# Side-chain changes in a minibinder for a Chloroflexota hydrolase

The target is an AB hydrolase-1 domain-containing protein from Chloroflexota, possibly a single domain of it.

Target sequence: MTNNTNNPAGNYAAVNGINLYYEIHGTGEPLIMLHGGFGTFDMFAALSPALMRDHQVIGVDLYGHGRTAITDRAIDFEQMGDDIASLIQHLGLEKADVLGYSLGGAVALQTAIRHPERVNKLVLISAPFKHTGWHSETQTGMSSIALSSSLALLYMKPI

Starting binder: MEIYQLNIYDKGTVEILIINDKGEEYVYFKEGVTEEELDKIIEAFVSGDLEKIIKELKFKRIK

Structure prediction before any mutation:
């Protein structure tokens, strides 16, 4: 018996007034994976096994998504970035690699901007994943370019 | 901090942005990237062997 999530890898971190759902898979260098809008960690199901071979993959359901319940706190990318930094500290990690897709890319970027000492490598992915259990289905050809090169440079100013 | 951005468009069109610790920007481009190739690229972003995969998959440098 692990926790109250029905997932033996699942757990909750009480951070910043929320109960943030996360899963830990594999061992090695810590890698936090942040899903896109309307998603959960489950969207990475096709990709994460390859990464689990060489990394401690830390999957997250972002605030207000999936197994992370919304509270009276507003949806705010800066605060969600703070949640990720708090999770890193909660897990006893000095720093971690952070990968974010679309909305999760914006959160990953805020984590790196606001807490650069907590982020080793930042990986931003702007398109949906086909095998992740995405509800978006046939993909409308949509590339969720929420983080264009110009926008990424704006958020990645020296701190 | 090293920063990597992967932009994915229709028909396997992929753009890779790398910003190194000195703030220097490198941009690579390729059309027709498959899902299997994309998984290798993402794994390489994390594992740090990205230059090798960029060459192996024959991305064009455009910046």
């Amino acid at each position: 018996m692990t926790n109250n999530t029905n997932n033996p890898a699942g757990n909750y971190a009480a951070v910043n007034g929320i109960n943030l759902y996360y899963e830990i898979h594999g061992t090695g260098e810590p890698l936090i994976m942040l899903h896109g809008g309307f998603g959960t960690f489950d969207m990475f199901a096709a990709l994460s096994p390859a990464l689990m071979r060489d990394h401690q993959v830390i999957g997250v359901d972002l605030y207000g998504h999936g197994r992370t319940a919304i509270t009276d706190r507003a949806i705010d990318f800066e605060q969600m970035g703070d949640d990720i930094a708090s999770l890193i500290q909660h897990l006893g990690l000095e720093k971690a690699d952070v990968l974010g897709y679309s909305l999760g890319g914006a959160v990953a970027l805020q984590t790196a901007i606001r807490h650069p000492e907590r982020v080793n490598k930042l990986v931003l992915i702007s398109a949906p994943f086909k095998h992740t259990g995405w509800h978006s289905e046939t993909q409308t050809g949509m590339s969720s370019i929420a983080l264009s090169s110009s926008l990424a440079l704006l958020y990645m100013k020296p701190i | 901090m090293e920063i990597y951005q992967l932009n994915i468009y229709d028909k396997g069109t992929v753009e890779i942005l790398i910003i190194n610790d000195k703030g220097e920007e490198y941009v690579y481009f390729k059309e027709g990237v498959t899902e299997e190739e994309l998984d290798k690229i993402i794994e390489a972003f994390v594992s740090g062997d990205l230059e090798k995969i960029i060459k192996e998959l024959k991305f064009k440098r455009i910046k």

All structures and binding outcomes described here are computed predictions, not measurements.

1. Q5L changes a residue in the binder's first strand that rests against target L124. The variant's engagement with the target likely intensifies, and it becomes the running best. Leucine keeps the L124 contact, the pose shifts, and binder I8 gains a backbone hydrogen bond to target S126. A hydrocarbon side chain probably suits the neighbouring leucine better than a polar amide, which is costly to shield from water.

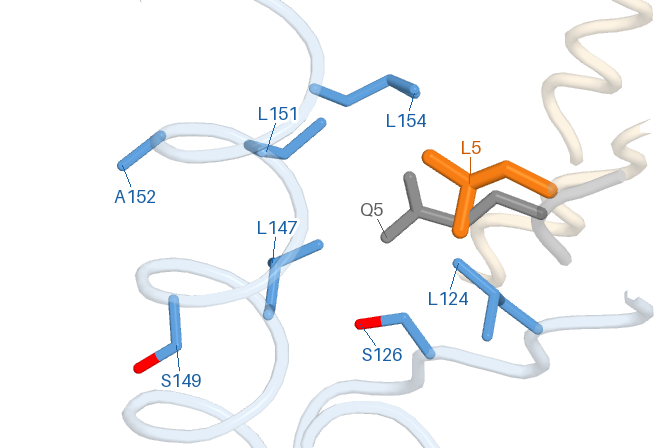
Q5L near target L124, S126 and L151, with the old side chain gray, the new one orange and target residues blue. Here and below, any dashes link polar atoms that lie close in one sampled model; the discussion ignores those that don't recur across predictions.

2. D10A removes a charge from the binder's first strand, at a position with no lasting target contact. If tested, it should come out behind the running best. The variant cannot be placed reliably on the target, and no lost contact explains why. Alanine may be less compatible with the binder's local fold.

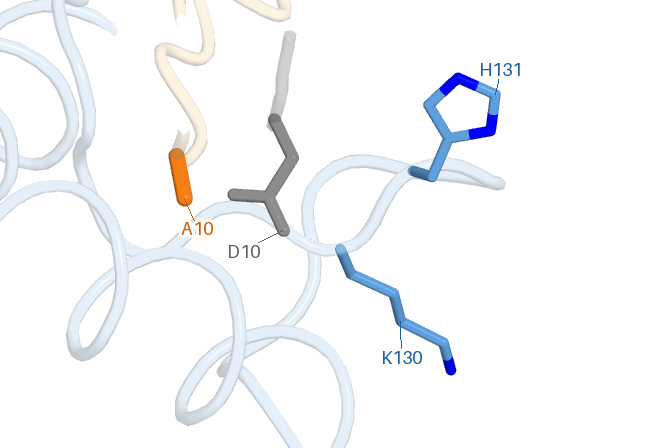
D10A with target K130 and H131.

3. M1S shortens the binder's N-terminal residue, which nestles among target A112, P116, V119 and L122. With this change, the target is predicted to find the binder a much looser partner. No dependable binding geometry emerges. Methionine's long, flexible side chain presumably anchors the end of the strand in this nonpolar patch, which a small, polar serine cannot fill.

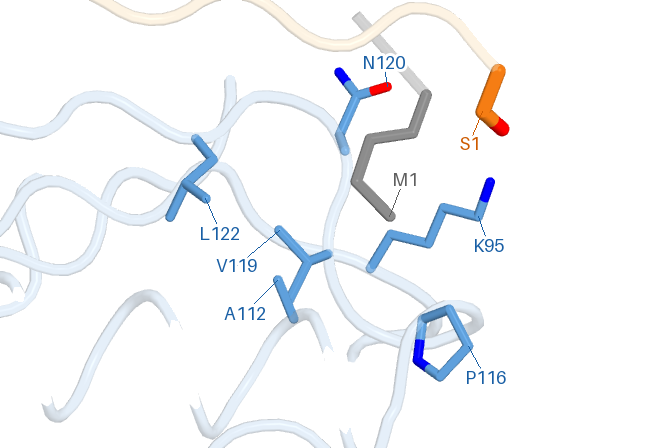
M1S among target A112, P116, V119 and L122.

4. S47D adds a negative charge to the binder's first helix, where serine only grazes target H55. The variant's engagement with the target likely fades. Its position on the target is uncertain, but repulsion between the new carboxylate and nearby target D54 is a plausible cause.

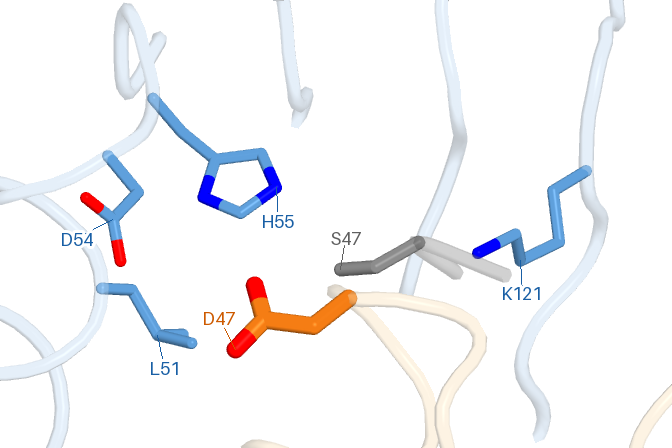
S47D with target L51, D54, H55 and K121.

5. I3W enlarges a first-strand residue of the binder that lies against target L122 and L154. If tested, it should come out far behind the running best. The modelled complex has no reliable arrangement. Tryptophan is also hydrophobic, so shape is the likely problem: its broad, rigid rings may not fit where isoleucine meets the two leucines.

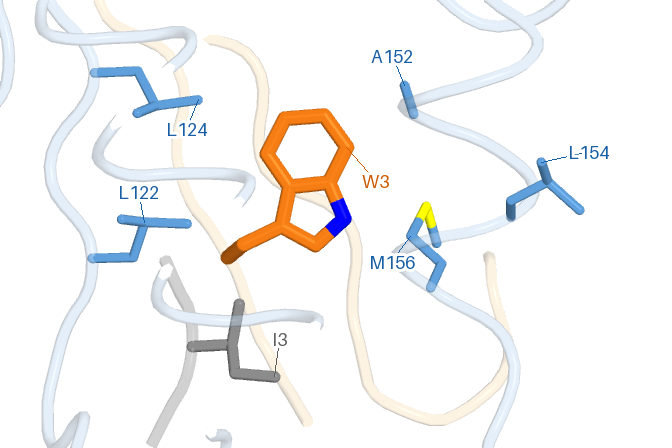
I3W with target L122, L124, L154 and M156.

6. Y4H alters a binder residue whose ring leans on target K121 and V123 and whose backbone hydrogen-bonds to target L122 and L124. If this change is built in, the target is expected to find the binder a looser partner. Where the variant sits is unclear. Histidine keeps a ring, but a more polar one, probably a poorer match for the valine.

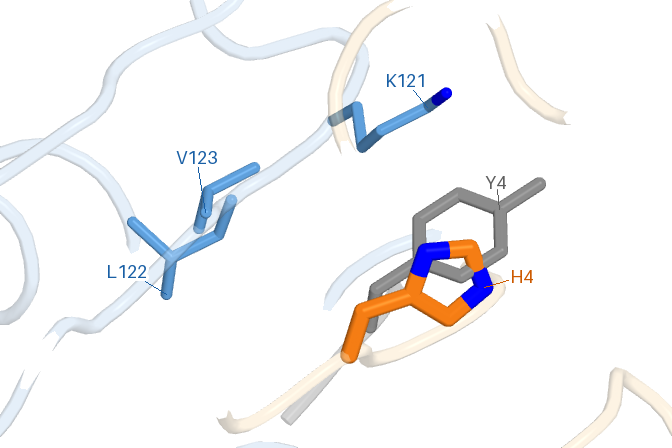
Y4H with target K121, L122 and V123.

7. Q5L remains the only change carried forward as I3Q puts an amide in place of the binder isoleucine touching target L122 and L154. The variant's engagement with the target likely fades sharply. No trustworthy pose is found. Taken with I3W, this suggests that the site needs both nonpolar character and moderate size, with glutamine lacking the first and tryptophan the second.

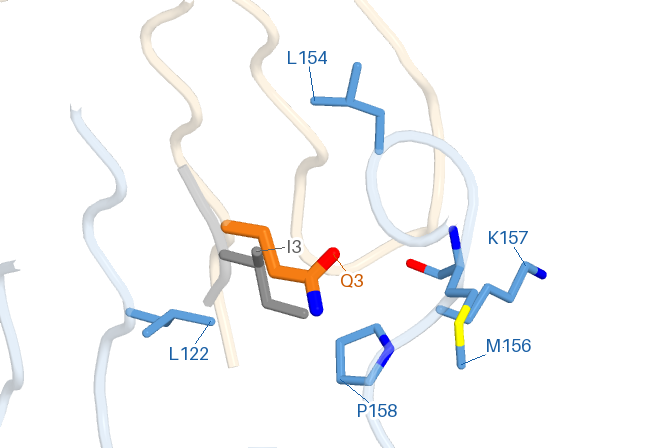
I3Q with target L122, L154 and M156.

8. Y4Q replaces the binder's aromatic contact with target K121 and V123 by a flexible, polar side chain. If tested, it should come out far behind the running best. The prediction does not settle on a bound position. Glutamine can form the same backbone hydrogen bonds as tyrosine, so the likelier cause, as with histidine, is poorer nonpolar cover for V123.

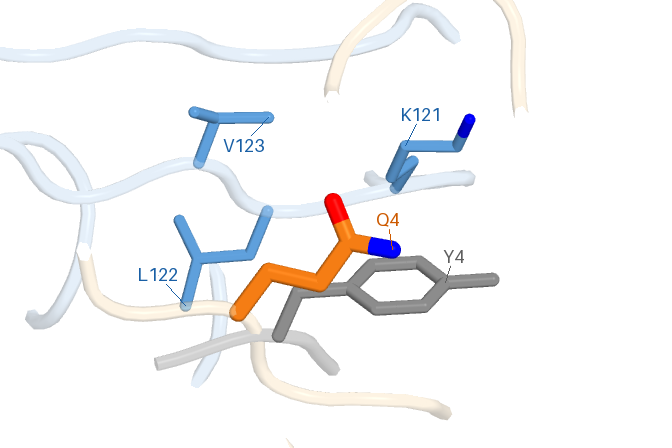
Y4Q with target K121, L122 and V123.

9. I19E introduces a charge into the binder's second strand, where isoleucine makes no persistent target contact. The target is predicted to find this variant a looser partner. Its placement is unreliable, and the contacts offer no explanation. Isoleucine favors strands more than glutamate does, so the cost may lie in the binder's own sheet.

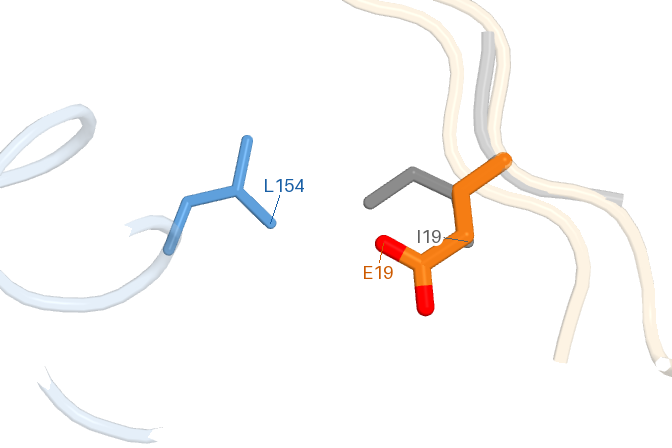
I19E near target L154, with the variant laid onto the earlier design's pose.

10. Y4L puts an aliphatic side chain in place of the binder tyrosine that meets target K121 and V123. The variant's engagement with the target likely intensifies greatly, and it becomes the running best, carrying Q5L and Y4L. Leucine retains the V123 contact and the backbone bonds to target L122 and L124, but leaves K121. In the shifted pose, binder E2 lies along K121 and forms a salt bridge with it, and binder D39 reaches target L47. Binder I8 loses its bond to target S126, and binder V46 parts from target L31 and L51. Leucine probably covers the valine without the polarity of histidine or glutamine, while taking less room than tyrosine and so opening the lysine to E2.

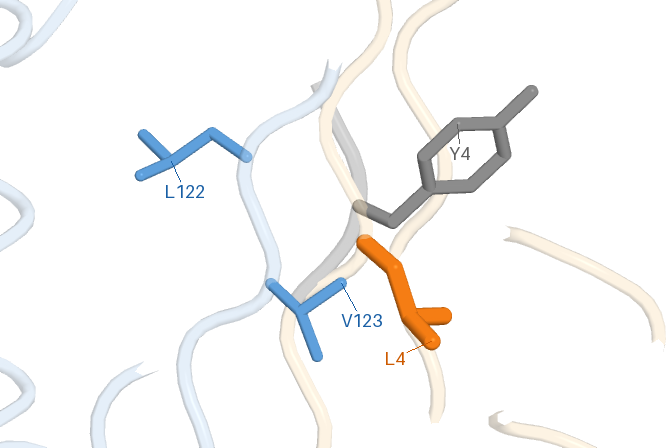
Y4L with target L122 and V123, with the old binder laid onto the new pose.

11. Y9K changes a first-strand tyrosine of the binder that brushes target W134 and T138. If tested, it should come out level with the running best, which stays in place. The pose moves, and lysine finds no steady partner on the target. The ring's glancing contacts apparently contribute little.

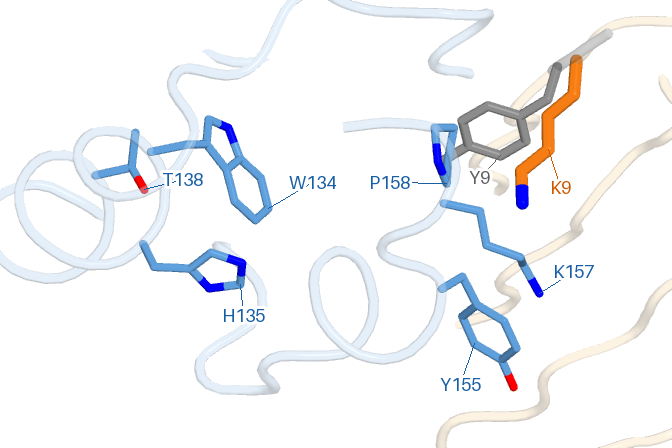
Y9K with target W134, H135 and T138.

12. L5M lengthens the binder side chain resting against target L124. The target is predicted to find this variant an essentially unchanged partner, so leucine stays. Methionine touches target L147 and L151 as well as L124. As the pose adjusts, binder I8 regains its backbone bond to target S126, and binder I19 meets target Y155. Nonpolar character seems to be what matters here, and the extra reach may be offset by the cost of ordering a more flexible chain.

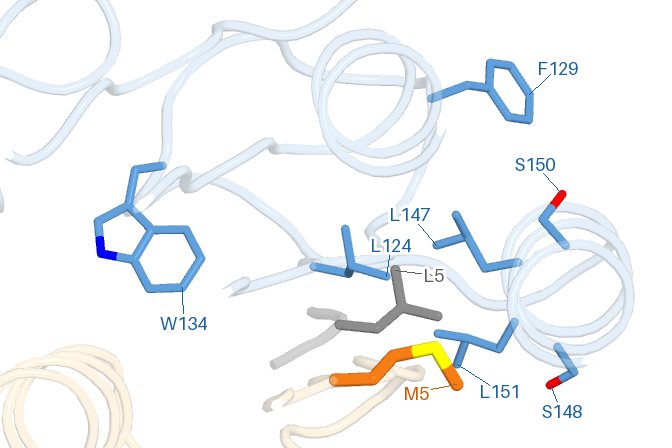
L5M with target L124, F129, L147 and L151.

13. F45Y adds a hydroxyl to a ring in the binder's first helix. The phenylalanine lies against target K121 and V123, with a backbone hydrogen bond to K121. The variant's engagement with the target likely fades. Tyrosine keeps these contacts, but the pose shifts and the salt bridge between binder E2 and target K121 disappears, while binder I8 bonds to target S126. The hydroxyl may disturb the arrangement around the lysine, at a cost that the added backbone bond does not repay.

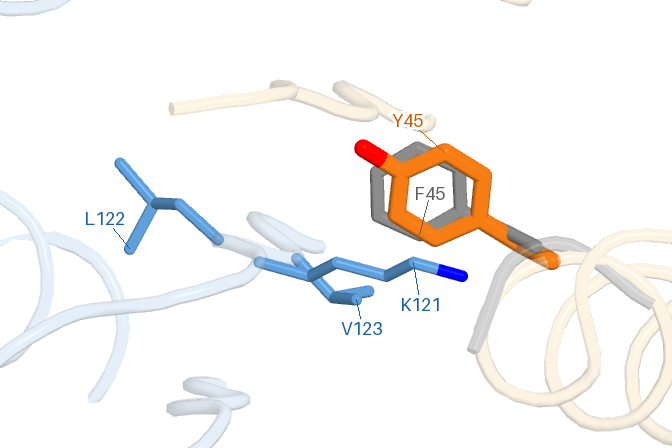
F45Y with target K121, L122 and V123.

14. F29Y adds a hydroxyl in the binder's third strand, where phenylalanine has no stable target contact. If tested, it should come out even with the running best, and it is not retained. Tyrosine also stays clear of the target, although the pose shifts. The substitution that is unfavorable at position 45 is probably tolerated here because it lies outside the interface.

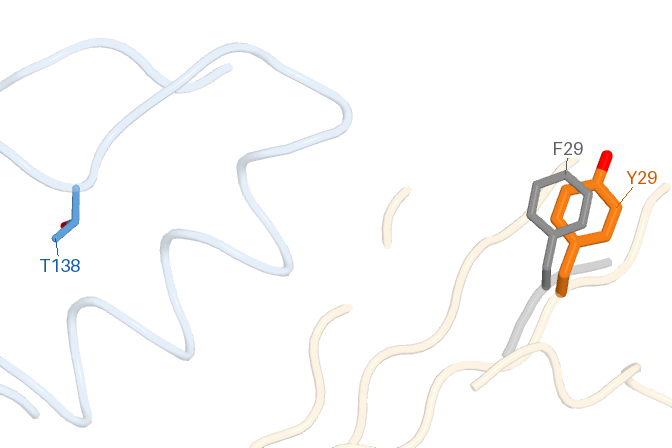
F29Y with target T138.

15. I62R places a positive charge in the binder's fourth strand, replacing an isoleucine with no regular target contact. The target is expected to find this variant much the same partner, so the running best stands. The pose moves, but arginine gains no lasting contact, which probably explains the neutral result.

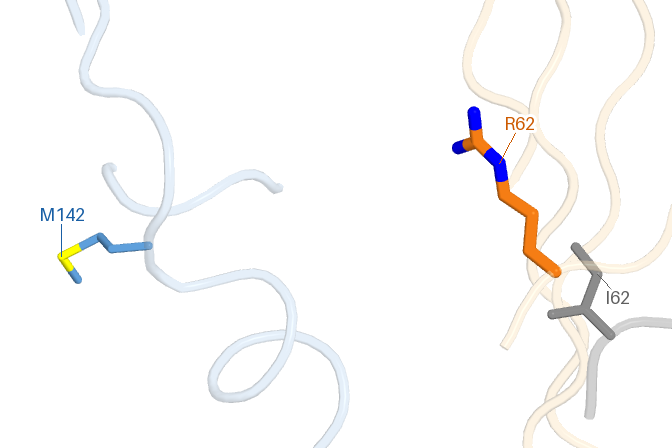
I62R with target M142.

16. D39I replaces an aspartate in the binder's first helix that sits against target L47. The variant's engagement with the target likely intensifies, and D39I joins Q5L and Y4L in the running best. Isoleucine contacts both A46 and L47 of the target, while the pose shifts and binder E43 loses touch with target L51. The gain probably comes from covering a nonpolar helical surface with hydrocarbon instead of a charge that prefers water.

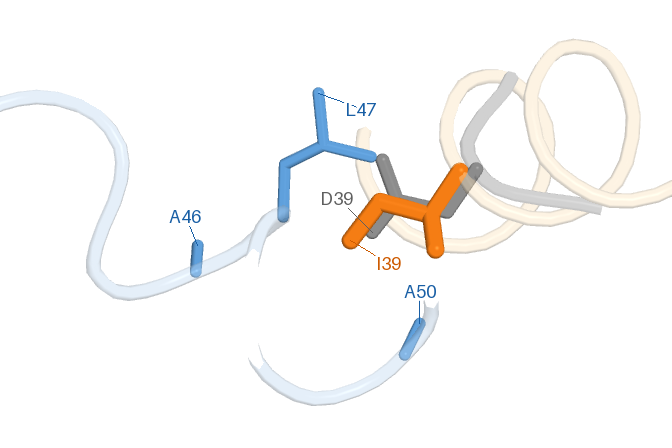
D39I with target A46, L47 and A50.

17. L17F enlarges a second-strand leucine of the binder that just skims target F129. If tested, it should come out level with the running best, and it is not carried forward. Phenylalanine makes no steady target contact, and the shifted pose brings binder D10 near the like charge of target E137. The ring finds no stacking partner, and the nearby charges appear to cost little.

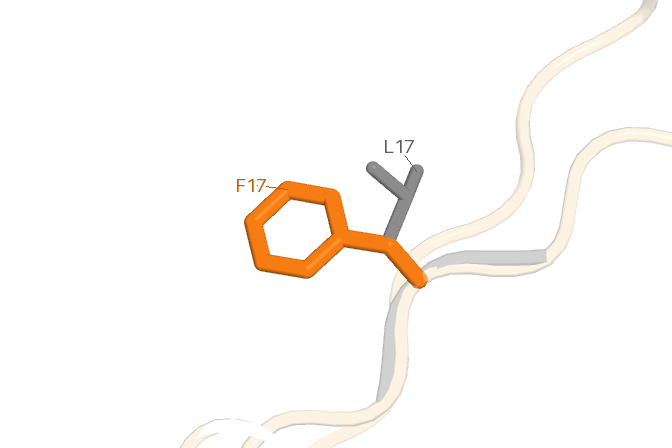
L17F, with the old binder laid onto the new pose and no target residue close enough to be drawn.

The best design overall is variant 16, which combines Y4L, Q5L and D39I. It has a confidently modelled interface and is predicted to bind far better than the starting design.

Final binder: MEILLLNIYDKGTVEILIINDKGEEYVYFKEGVTEEELIKIIEAFVSGDLEKIIKELKFKRIK

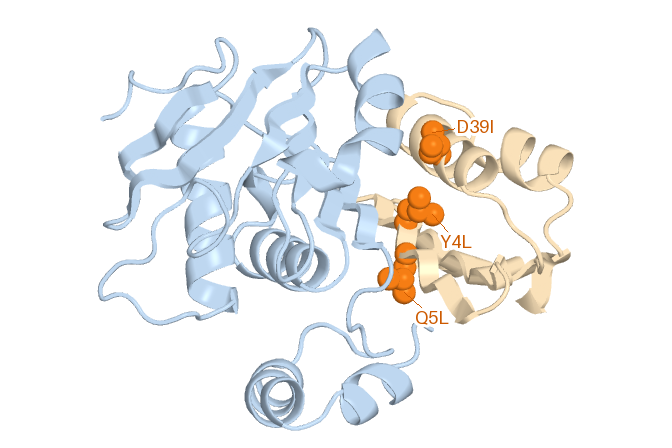
The whole final complex, with the target pale blue, the binder pale orange and the side chains that differ from the start as orange spheres.

The predictions favor a binder that pairs a strand with the target's sheet, through backbone hydrogen bonds from binder E2, L4 and L6 to target L122, L124 and S126. Along this strand they favor a long nonpolar residue at position 1 for the patch around target P116, and a moderately sized aliphatic one at position 3 against target L122. Leucine suits position 4, over target V123, and either leucine or methionine suits position 5, against target L124. Binder L6 covers target I125, while acidic E2 pairs with target K121.

The binder's first helix supplies the rest. The predictions favor a hydrophobic residue at position 39 against target A46 and L47, and phenylalanine over tyrosine at 45. In the final model, binder I42 meets target L47 and L51, and the backbones of binder F45 and V46 hydrogen-bond to target K121. Binder E43 forms a salt bridge with target R53, and binder S47 hydrogen-bonds to target D54.

The predictions disfavor polar replacements at binder positions 1, 3 and 4, glutamine at 5, a bulky ring at 3, and aspartate at 39 or 47. They tolerate the changes tried at 9, 17, 29 and 62, but favor keeping D10 and I19, even though neither holds a steady contact with the target.